A binder for this site has to cover an open β-sheet on which aromatic rings lie among acidic and basic side chains. Burying the rings is generally favorable, but stripping water from nearby charges is costly unless they find new partners. The target is a beta-lactamase-inhibitor-like, PepSY-like protein from Chishiuella, possibly a single domain of it. All structures and binding effects here are computational predictions, with no experimental measurement behind them.

Target sequence: MKKYIYLSLLSFISVGFYSCKEFKNSINDTLNEKVDSVEDEKATPVSTHVEKEDELVLVNNLHALEKAEKALRNRNEFKGKDIFIYRTIHFYDDGRINVKLQNPDNPLFIDQYQYKDEKWEEPTPVRLSKNDKIKEDLVNLNRVSFLHVNNVYNALVEKRKEIGSKSTDYTIYVAYYKDRVNWYPSTLSNDRYEYDIEFNEDGTLKSFEMK

The starting design, a 94-residue minibinder: RFRYRAKIKGIDFKLTDLNDGDLVMIEFEYEGIKYTIFYDVEDEEYWAGEVRDENGEVIPNFEDDFDKVVDELKDELEEAIEELKEEREEEEEE

This design has no reliably modelled position on the target. Each candidate is made from the current lead, meaning the best design so far. Residues belong to the binder unless identified as the target's.

## Positions 45 and 47

Glu45 and Trp47 lie in strand 5 and have no assignable partners in the starting design. What happens with Glu45→Lys and Trp47→Tyr?

The candidate underperforms in silico, so the starting design remains the current lead. Neither can be placed reliably, which leaves no contacts to show whether the reversed charge or the smaller ring is responsible.

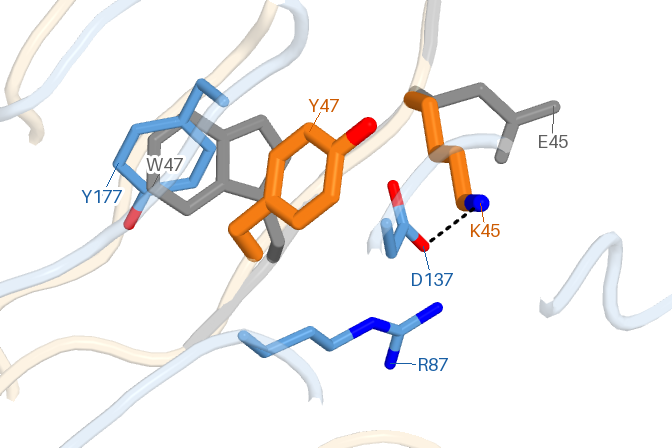
Trp47→Tyr and Glu45→Lys are overlaid in the candidate's pose, with old side chains gray, new ones orange, and target Arg87, Asp137 and Tyr177 blue. Only one of the repeated predictions is pictured each time, with dashes for its possible hydrogen bonds; some don't hold up in repeat predictions, and the text doesn't count them.

## Positions 36, 43, 45 and 50

Thr36→Glu in strand 4, Asp43→Lys in the following loop, and Glu45→Lys and Glu50→Leu in strand 5 also replace residues without known partners. How does this combination fare?

Predicted binding is improved, and all four substitutions carry forward. The binder now takes a defined position. Glu36 hydrogen-bonds to target Tyr173, and both it and Leu50 rest against that ring. Lys43 forms salt bridges with target Glu136 and Asp137, although it also lies near target Arg87 and Lys133. Lys45 pairs with target Asp132 and hydrogen-bonds to target Ser129. Better polar matching probably helps, but this candidate isolates no single substitution.

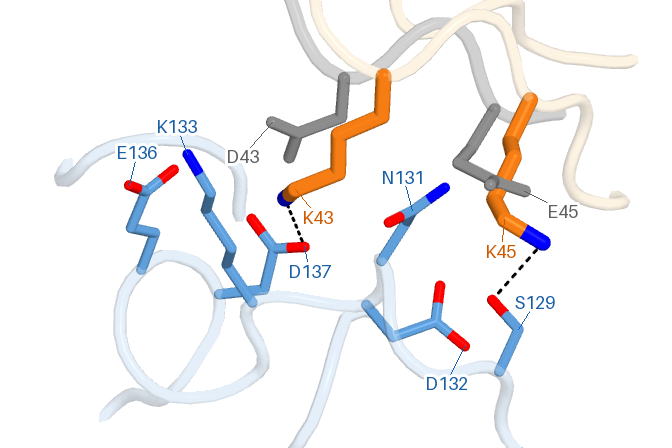
Asp43→Lys and Glu45→Lys appear with target Ser129, Asp132, Lys133, Glu136 and Asp137.

## Positions 23 and 49

Leu23 in strand 3 lies against target Tyr177, while the backbone of Gly49 in strand 5 hydrogen-bonds to target His90. What follows from Leu23→Lys with Gly49→Asp?

Computed binding goes down sharply, and the pair is discarded. The binder no longer settles in a dependable orientation. Lysine may spoil a nonpolar contact, aspartate may crowd a close backbone approach, or both.

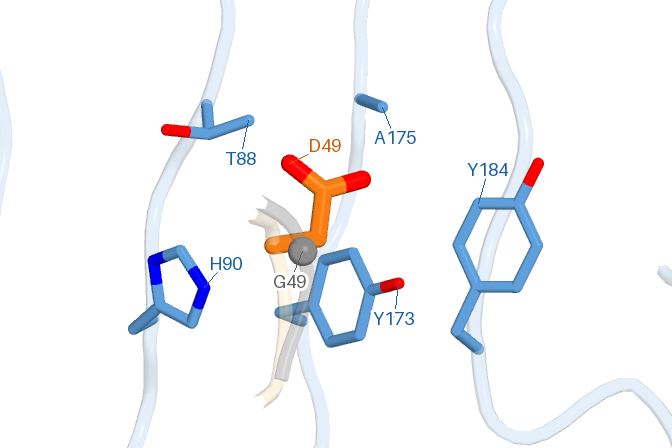
Gly49→Asp is superimposed on the earlier pose among target Thr88, His90, Tyr173, Ala175 and Tyr184.

## Position 58

The loop residue Val58 nestles against target Tyr92 and Thr171. How does Val58→Ser compare?

It is a far better predicted binder and becomes the current lead. Serine keeps both contacts and adds hydrogen bonds to target Asp169 and Thr171. Its small hydroxyl group likely satisfies polar neighbors that valine can only cover.

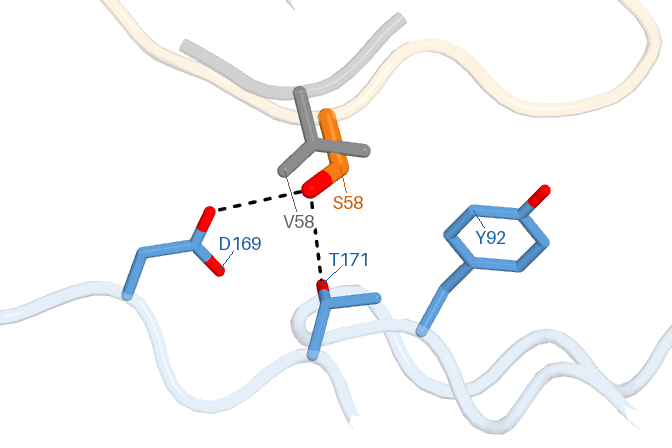
Val58→Ser is shown beside target Tyr92, Asp169 and Thr171.

## Positions 3, 14, 36 and 59

Arg3 in strand 1 pairs with target Asp196 and, like Lys14 in strand 2, sits near target Lys211. Glu36 bonds to target Tyr173, and the loop residue Ile59 grazes target Tyr92. What do Arg3→Asp, Lys14→His, Glu36→Lys and Ile59→Val do together?

Predicted binding is greatly reduced, so the current lead stands. No trustworthy complex emerges. The two charge reversals are plausible causes, since each removes a group that makes a polar bond, but the four effects cannot be separated.

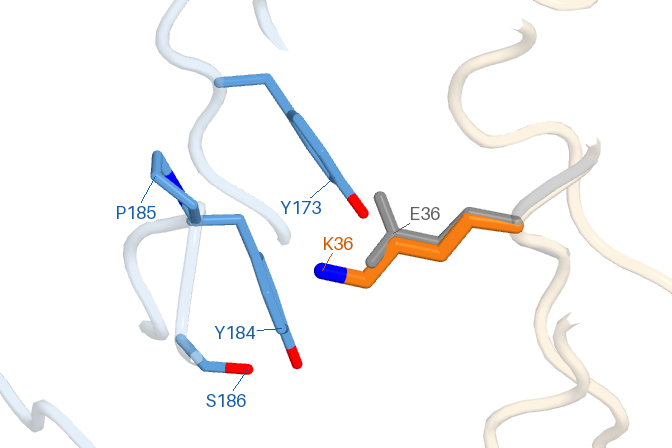
Glu36→Lys is laid onto the earlier pose near target Tyr173, Tyr184, Pro185 and Ser186.

## Position 57

Glu57 occupies a loop and makes no consistent contact with the target. What is the effect of Glu57→Lys?

This candidate outperforms the current lead in silico and replaces it. Lys57 just brushes target Asp93, while binder Asp22 loses its contact with target Tyr177. So faint a touch explains little, though exchanging repulsion for attraction near an acidic loop may contribute.

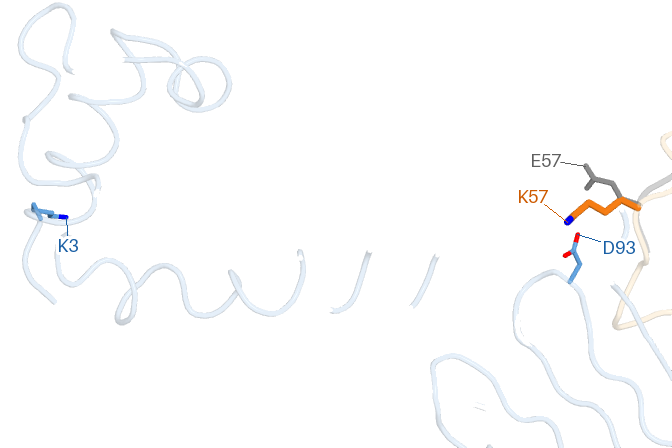
Glu57→Lys is drawn with target Lys3 and Asp93.

## A ring at position 36

Glu36 still leans on target Tyr173 and hydrogen-bonds to it. What does Glu36→Tyr bring?

The result is expected to be a much weaker binder and is set aside. The binder shifts, and Tyr36 finds no lasting partner. A rigid, bulky ring apparently cannot reproduce the bond made by the flexible glutamate, despite having a hydroxyl group.

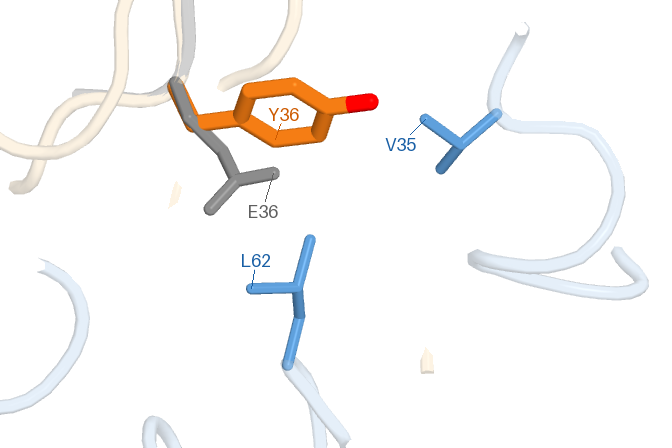
Glu36→Tyr is overlaid in the candidate's pose, with target Val35 and Leu62.

## Position 5

Arg5 in strand 1 only just reaches target Glu194. Where does Arg5→Lys leave the design?

Predicted binding is essentially unchanged, and Arg5 stays. The shorter lysine has no regular target contact, suggesting that the marginal one made by arginine contributes little.

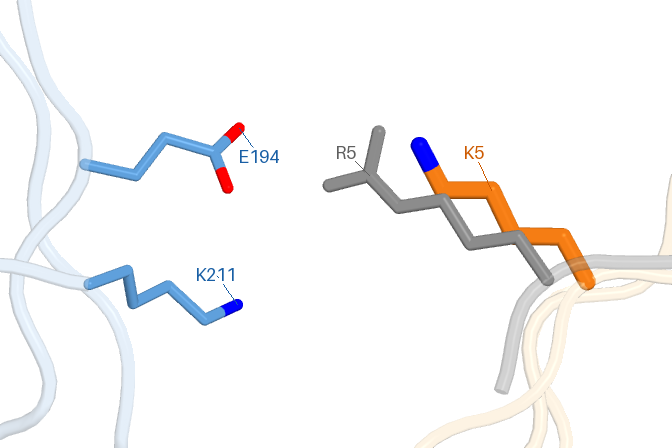
Arg5→Lys appears alongside target Glu194 and Lys211.

## An aliphatic side chain at position 36

Glu36→Leu puts a nonpolar side chain where glutamate touches and bonds to target Tyr173. How does the design respond?

It underperforms badly in silico, and Glu36 is retained. The binder cannot be positioned with confidence. With both leucine and tyrosine faring so poorly, the likely requirement is a carboxylate that reaches the target's hydroxyl group.

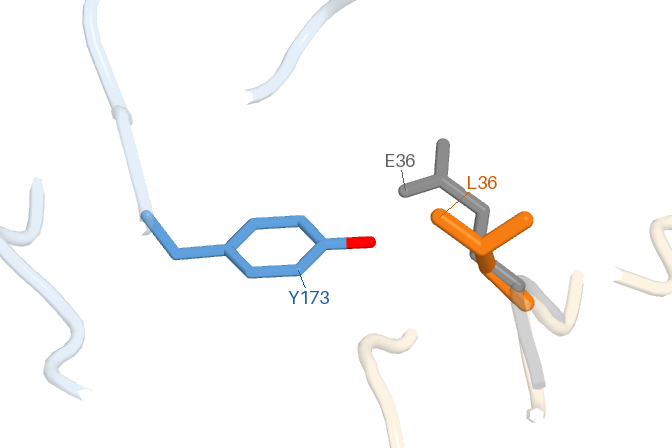
Glu36→Leu is superimposed on the earlier pose beside target Tyr173.

## Position 52

Arg52 in strand 5 forms a salt bridge with target Asp169. What comes of Arg52→Tyr?

Computed binding goes down, so arginine stays. Tyrosine merely skims target Asp169, and binder Ser58 loses contact with target Tyr92. Binder Lys45, Leu50 and Lys57 gain packing against target Asp132, Thr171 and Asp93, respectively, but this seems insufficient to replace the charge pair.

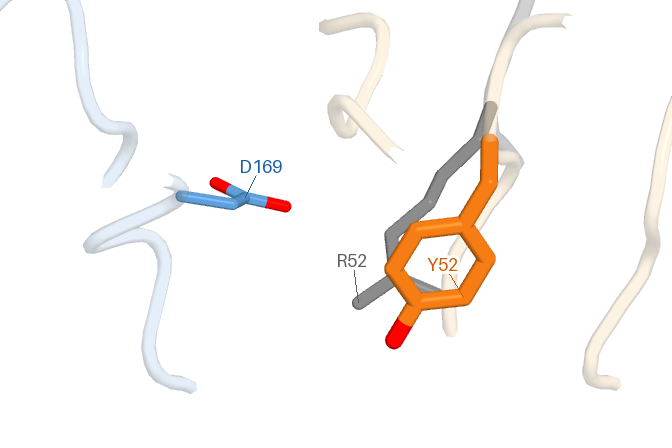
Arg52→Tyr is shown with target Asp169.

## Positions 59 and 62

Ile59 lightly contacts target Tyr92, and Phe62 in helix 1 grazes target His90 and Tyr92. How do Ile59→Glu and Phe62→Tyr fare?

The candidate performs about equally in silico and is not adopted. Both contacts remain faint, while binder Leu50 gains one with target Thr171. These positions are probably peripheral enough to tolerate added polarity.

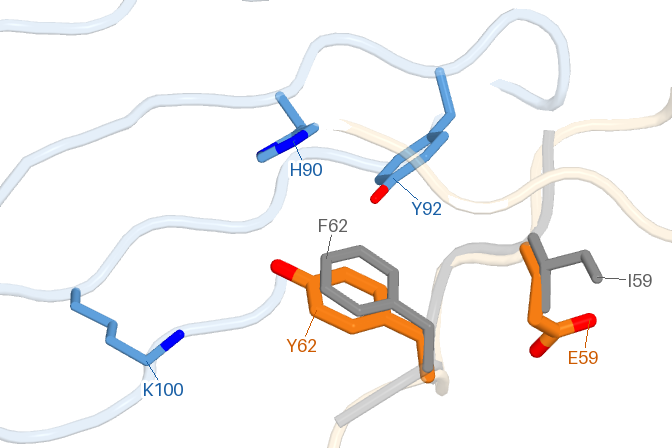
Phe62→Tyr and Ile59→Glu are drawn with target His90, Tyr92 and Lys100.

## Position 50

Leu50 rests on target Tyr173. What happens when Leu50→Glu restores the starting residue?

Computed binding holds roughly level, and the current lead keeps leucine. Although the binder shifts, Glu50 lies against the same ring, and binder Asp22 regains target Tyr177. The carbon portion of either side chain seems adequate here.

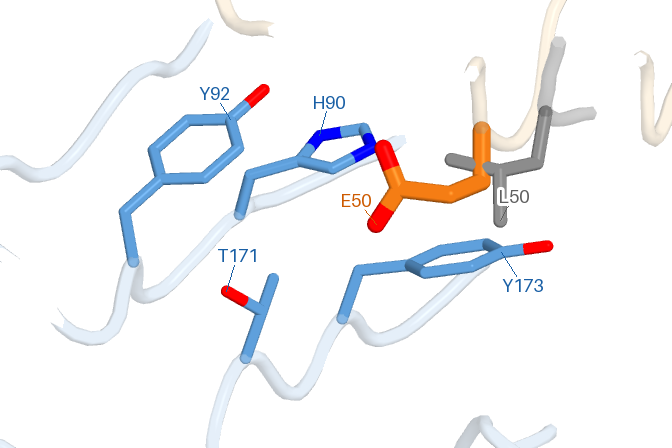
Leu50→Glu appears among target His90, Tyr92, Thr171 and Tyr173.

## Position 43

Lys43 bridges to target Glu136 and Asp137 and lies along target Lys133. What does the reversion Lys43→Asp do?

Predicted binding is about the same, so Lys43 remains. Aspartate sits near the like-charged target Glu136, but both it and binder Glu42 now pair with target Lys133. This mixed patch apparently offers a partner to either charge.

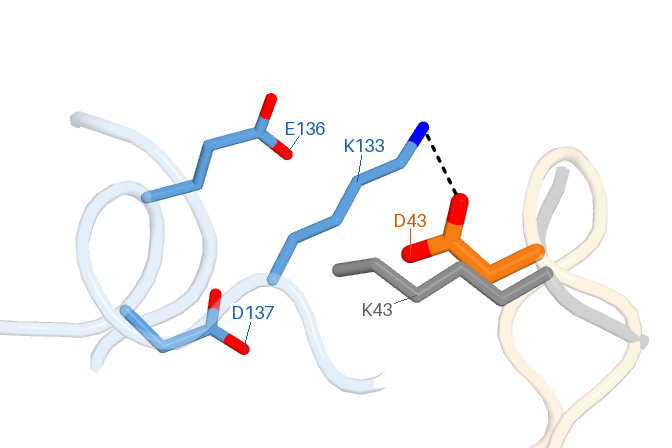
Lys43→Asp is shown next to target Lys133, Glu136 and Asp137.

## Position 1

At the N-terminus, Arg1 hydrogen-bonds to target Ser186 and forms salt bridges with target Asp196 and Glu198. How does Arg1→Asn compare?

It is a comparable predicted binder, and the current lead is kept. Asn1 retains none of those interactions, while binder Lys45 packs more closely with target Asp132. Salt bridges at an exposed, mobile chain end may be worth little because water competes for them.

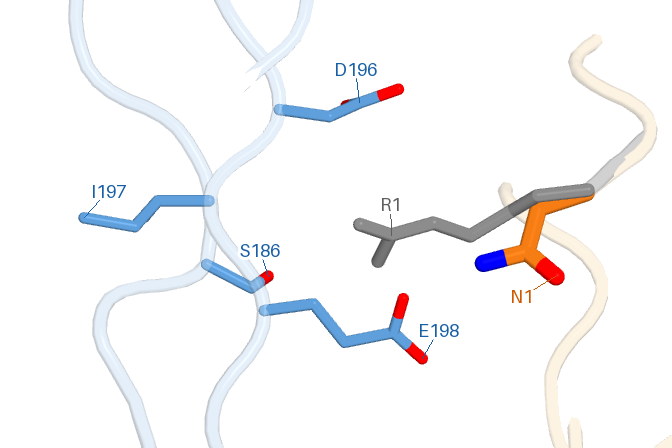
Arg1→Asn is drawn with target Ser186, Asp196, Ile197 and Glu198.

## Position 63

Glu63 in helix 1 pairs with target Lys100. What results from Glu63→Lys?

Computed binding goes down steeply, and glutamate is retained. Lys63 has no stable partner and the binder moves, breaking the hydrogen bond from Ser58 to target Thr171 and bringing Lys43 near target Arg87. Turning attraction into repulsion here likely disturbs the wider interface.

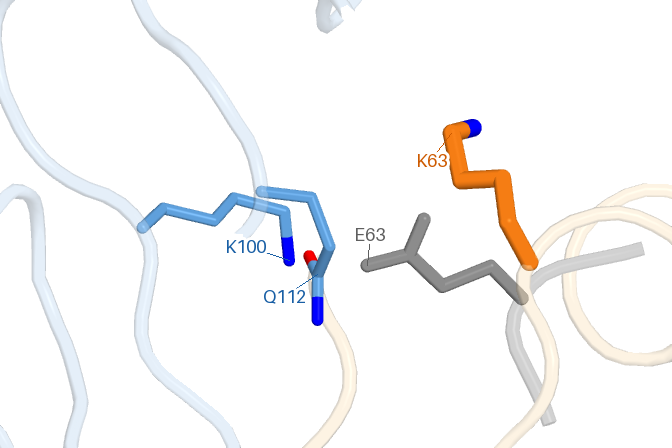
Glu63→Lys appears with target Lys100 and Gln112.

## Positions 5, 20, 60 and 63

Arg5 brushes target Glu194, and Glu63 pairs with target Lys100. In the loops, Asp20 bridges to target Arg180 and Pro60 sits against target Tyr92 and Arg96. What is the combined effect of Arg5→Leu, Asp20→Leu, Pro60→Leu and Glu63→Ile?

This is a poorer predicted binder, and none of the substitutions is kept. Of the new residues, only Leu60 consistently reaches the target, at Arg96. Losing two salt bridges and a ring contact could account for the decline, with each one's share unknown.

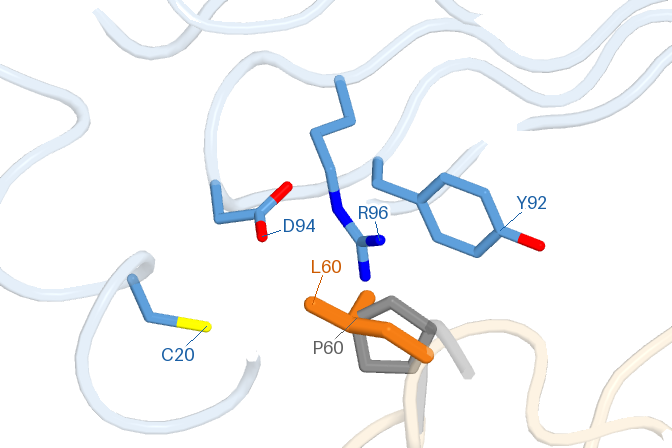
Pro60→Leu is overlaid in the candidate's pose with target Tyr92, Asp94 and Arg96.

## Positions 3 and 38

Arg3 pairs with target Asp196 and touches target Lys211, while Phe38 in strand 4 meets target Tyr173 and Tyr184. What follows from Arg3→Lys with Phe38→Tyr?

Predicted binding is much reduced, leaving the current lead in place. The contacts do not explain this: both residues keep their partners, Tyr38 adds a hydrogen bond to target Tyr173, and binder Asp22 regains target Tyr177. The added hydroxyl might be costly to bury, but neither substitution is tested alone.

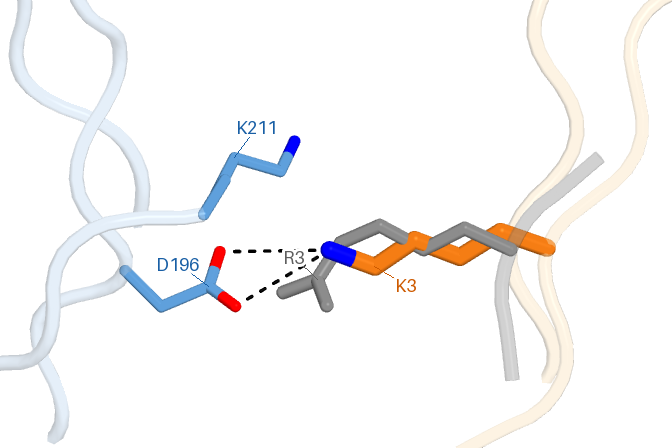
Arg3→Lys is shown beside target Asp196 and Lys211.

## Positions 18 and 90

Leu18 in strand 2 grazes target Tyr184, and Glu90 in helix 1 has no regular target partner. How do Leu18→Glu and Glu90→Lys fare?

Computed binding goes up, and both carry forward. The binder shifts, Glu18 lightly contacts target Asn182, Tyr184 and Ser186, and binder Asp22 again rests on target Tyr177. Lys90 makes no lasting contact. The adjusted fit may help, but the contacts offer no clear cause.

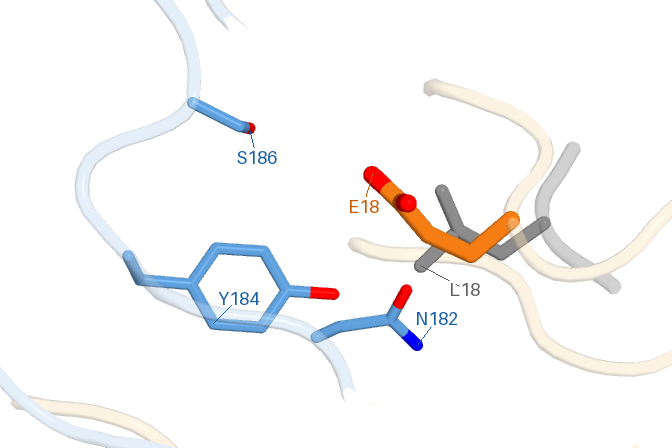
Leu18→Glu is drawn with target Asn182, Tyr184 and Ser186.

## The resulting design

This last candidate is the best overall and is expected to be a far stronger binder than the starting design, with a confidently modelled interface. It carries Leu18→Glu, Thr36→Glu, Asp43→Lys, Glu45→Lys, Glu50→Leu, Glu57→Lys, Val58→Ser and Glu90→Lys.

Its sequence: RFRYRAKIKGIDFKLTDENDGDLVMIEFEYEGIKYEIFYDVEKEKYWAGLVRDENGKSIPNFEDDFDKVVDELKDELEEAIEELKEEREKEEEE

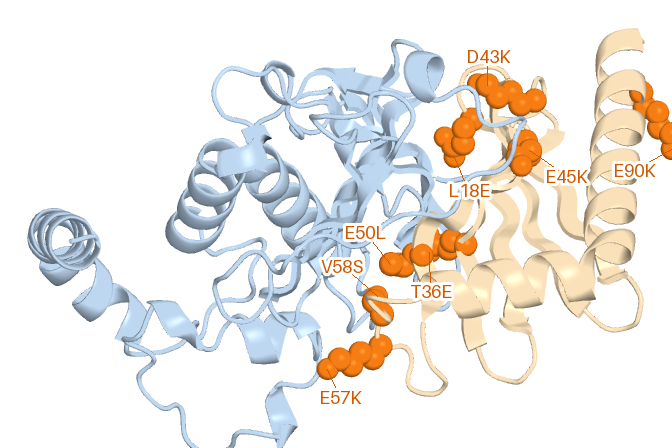
The whole complex shows the target in pale blue and the binder in pale orange, with orange spheres for side chains that differ from the start.

## What this target wants

The predictions favor precisely placed polar groups around the target's tyrosines. The clearest evidence supports glutamate at binder position 36 for target Tyr173, and a small hydrogen-bonding residue, serine, at 58 for target Asp169 and Thr171. They also favor an acid at 63 facing target Lys100, arginine at 52 facing target Asp169, and lysine over glutamate at 57.

In the modelled complex, Leu23, Met25, Phe38, Trp47 and Pro60 supply nonpolar packing, Gly49 brings its backbone to target His90, and Lys45 pairs with target Asp132. None is tested alone, so keeping them is a reasonable precaution. Positions 1, 5, 43, 50, 59 and 62 each tolerate at least one alternative, sometimes at the loss of a salt bridge.

The predictions argue against aromatic or aliphatic replacements at 36, a positive charge at 63 and tyrosine at 52. They also disfavor charging 23 and 49 together, trading several salt bridges for hydrophobic side chains, and combining lysine at 3 with tyrosine at 38, however conservative that pair looks.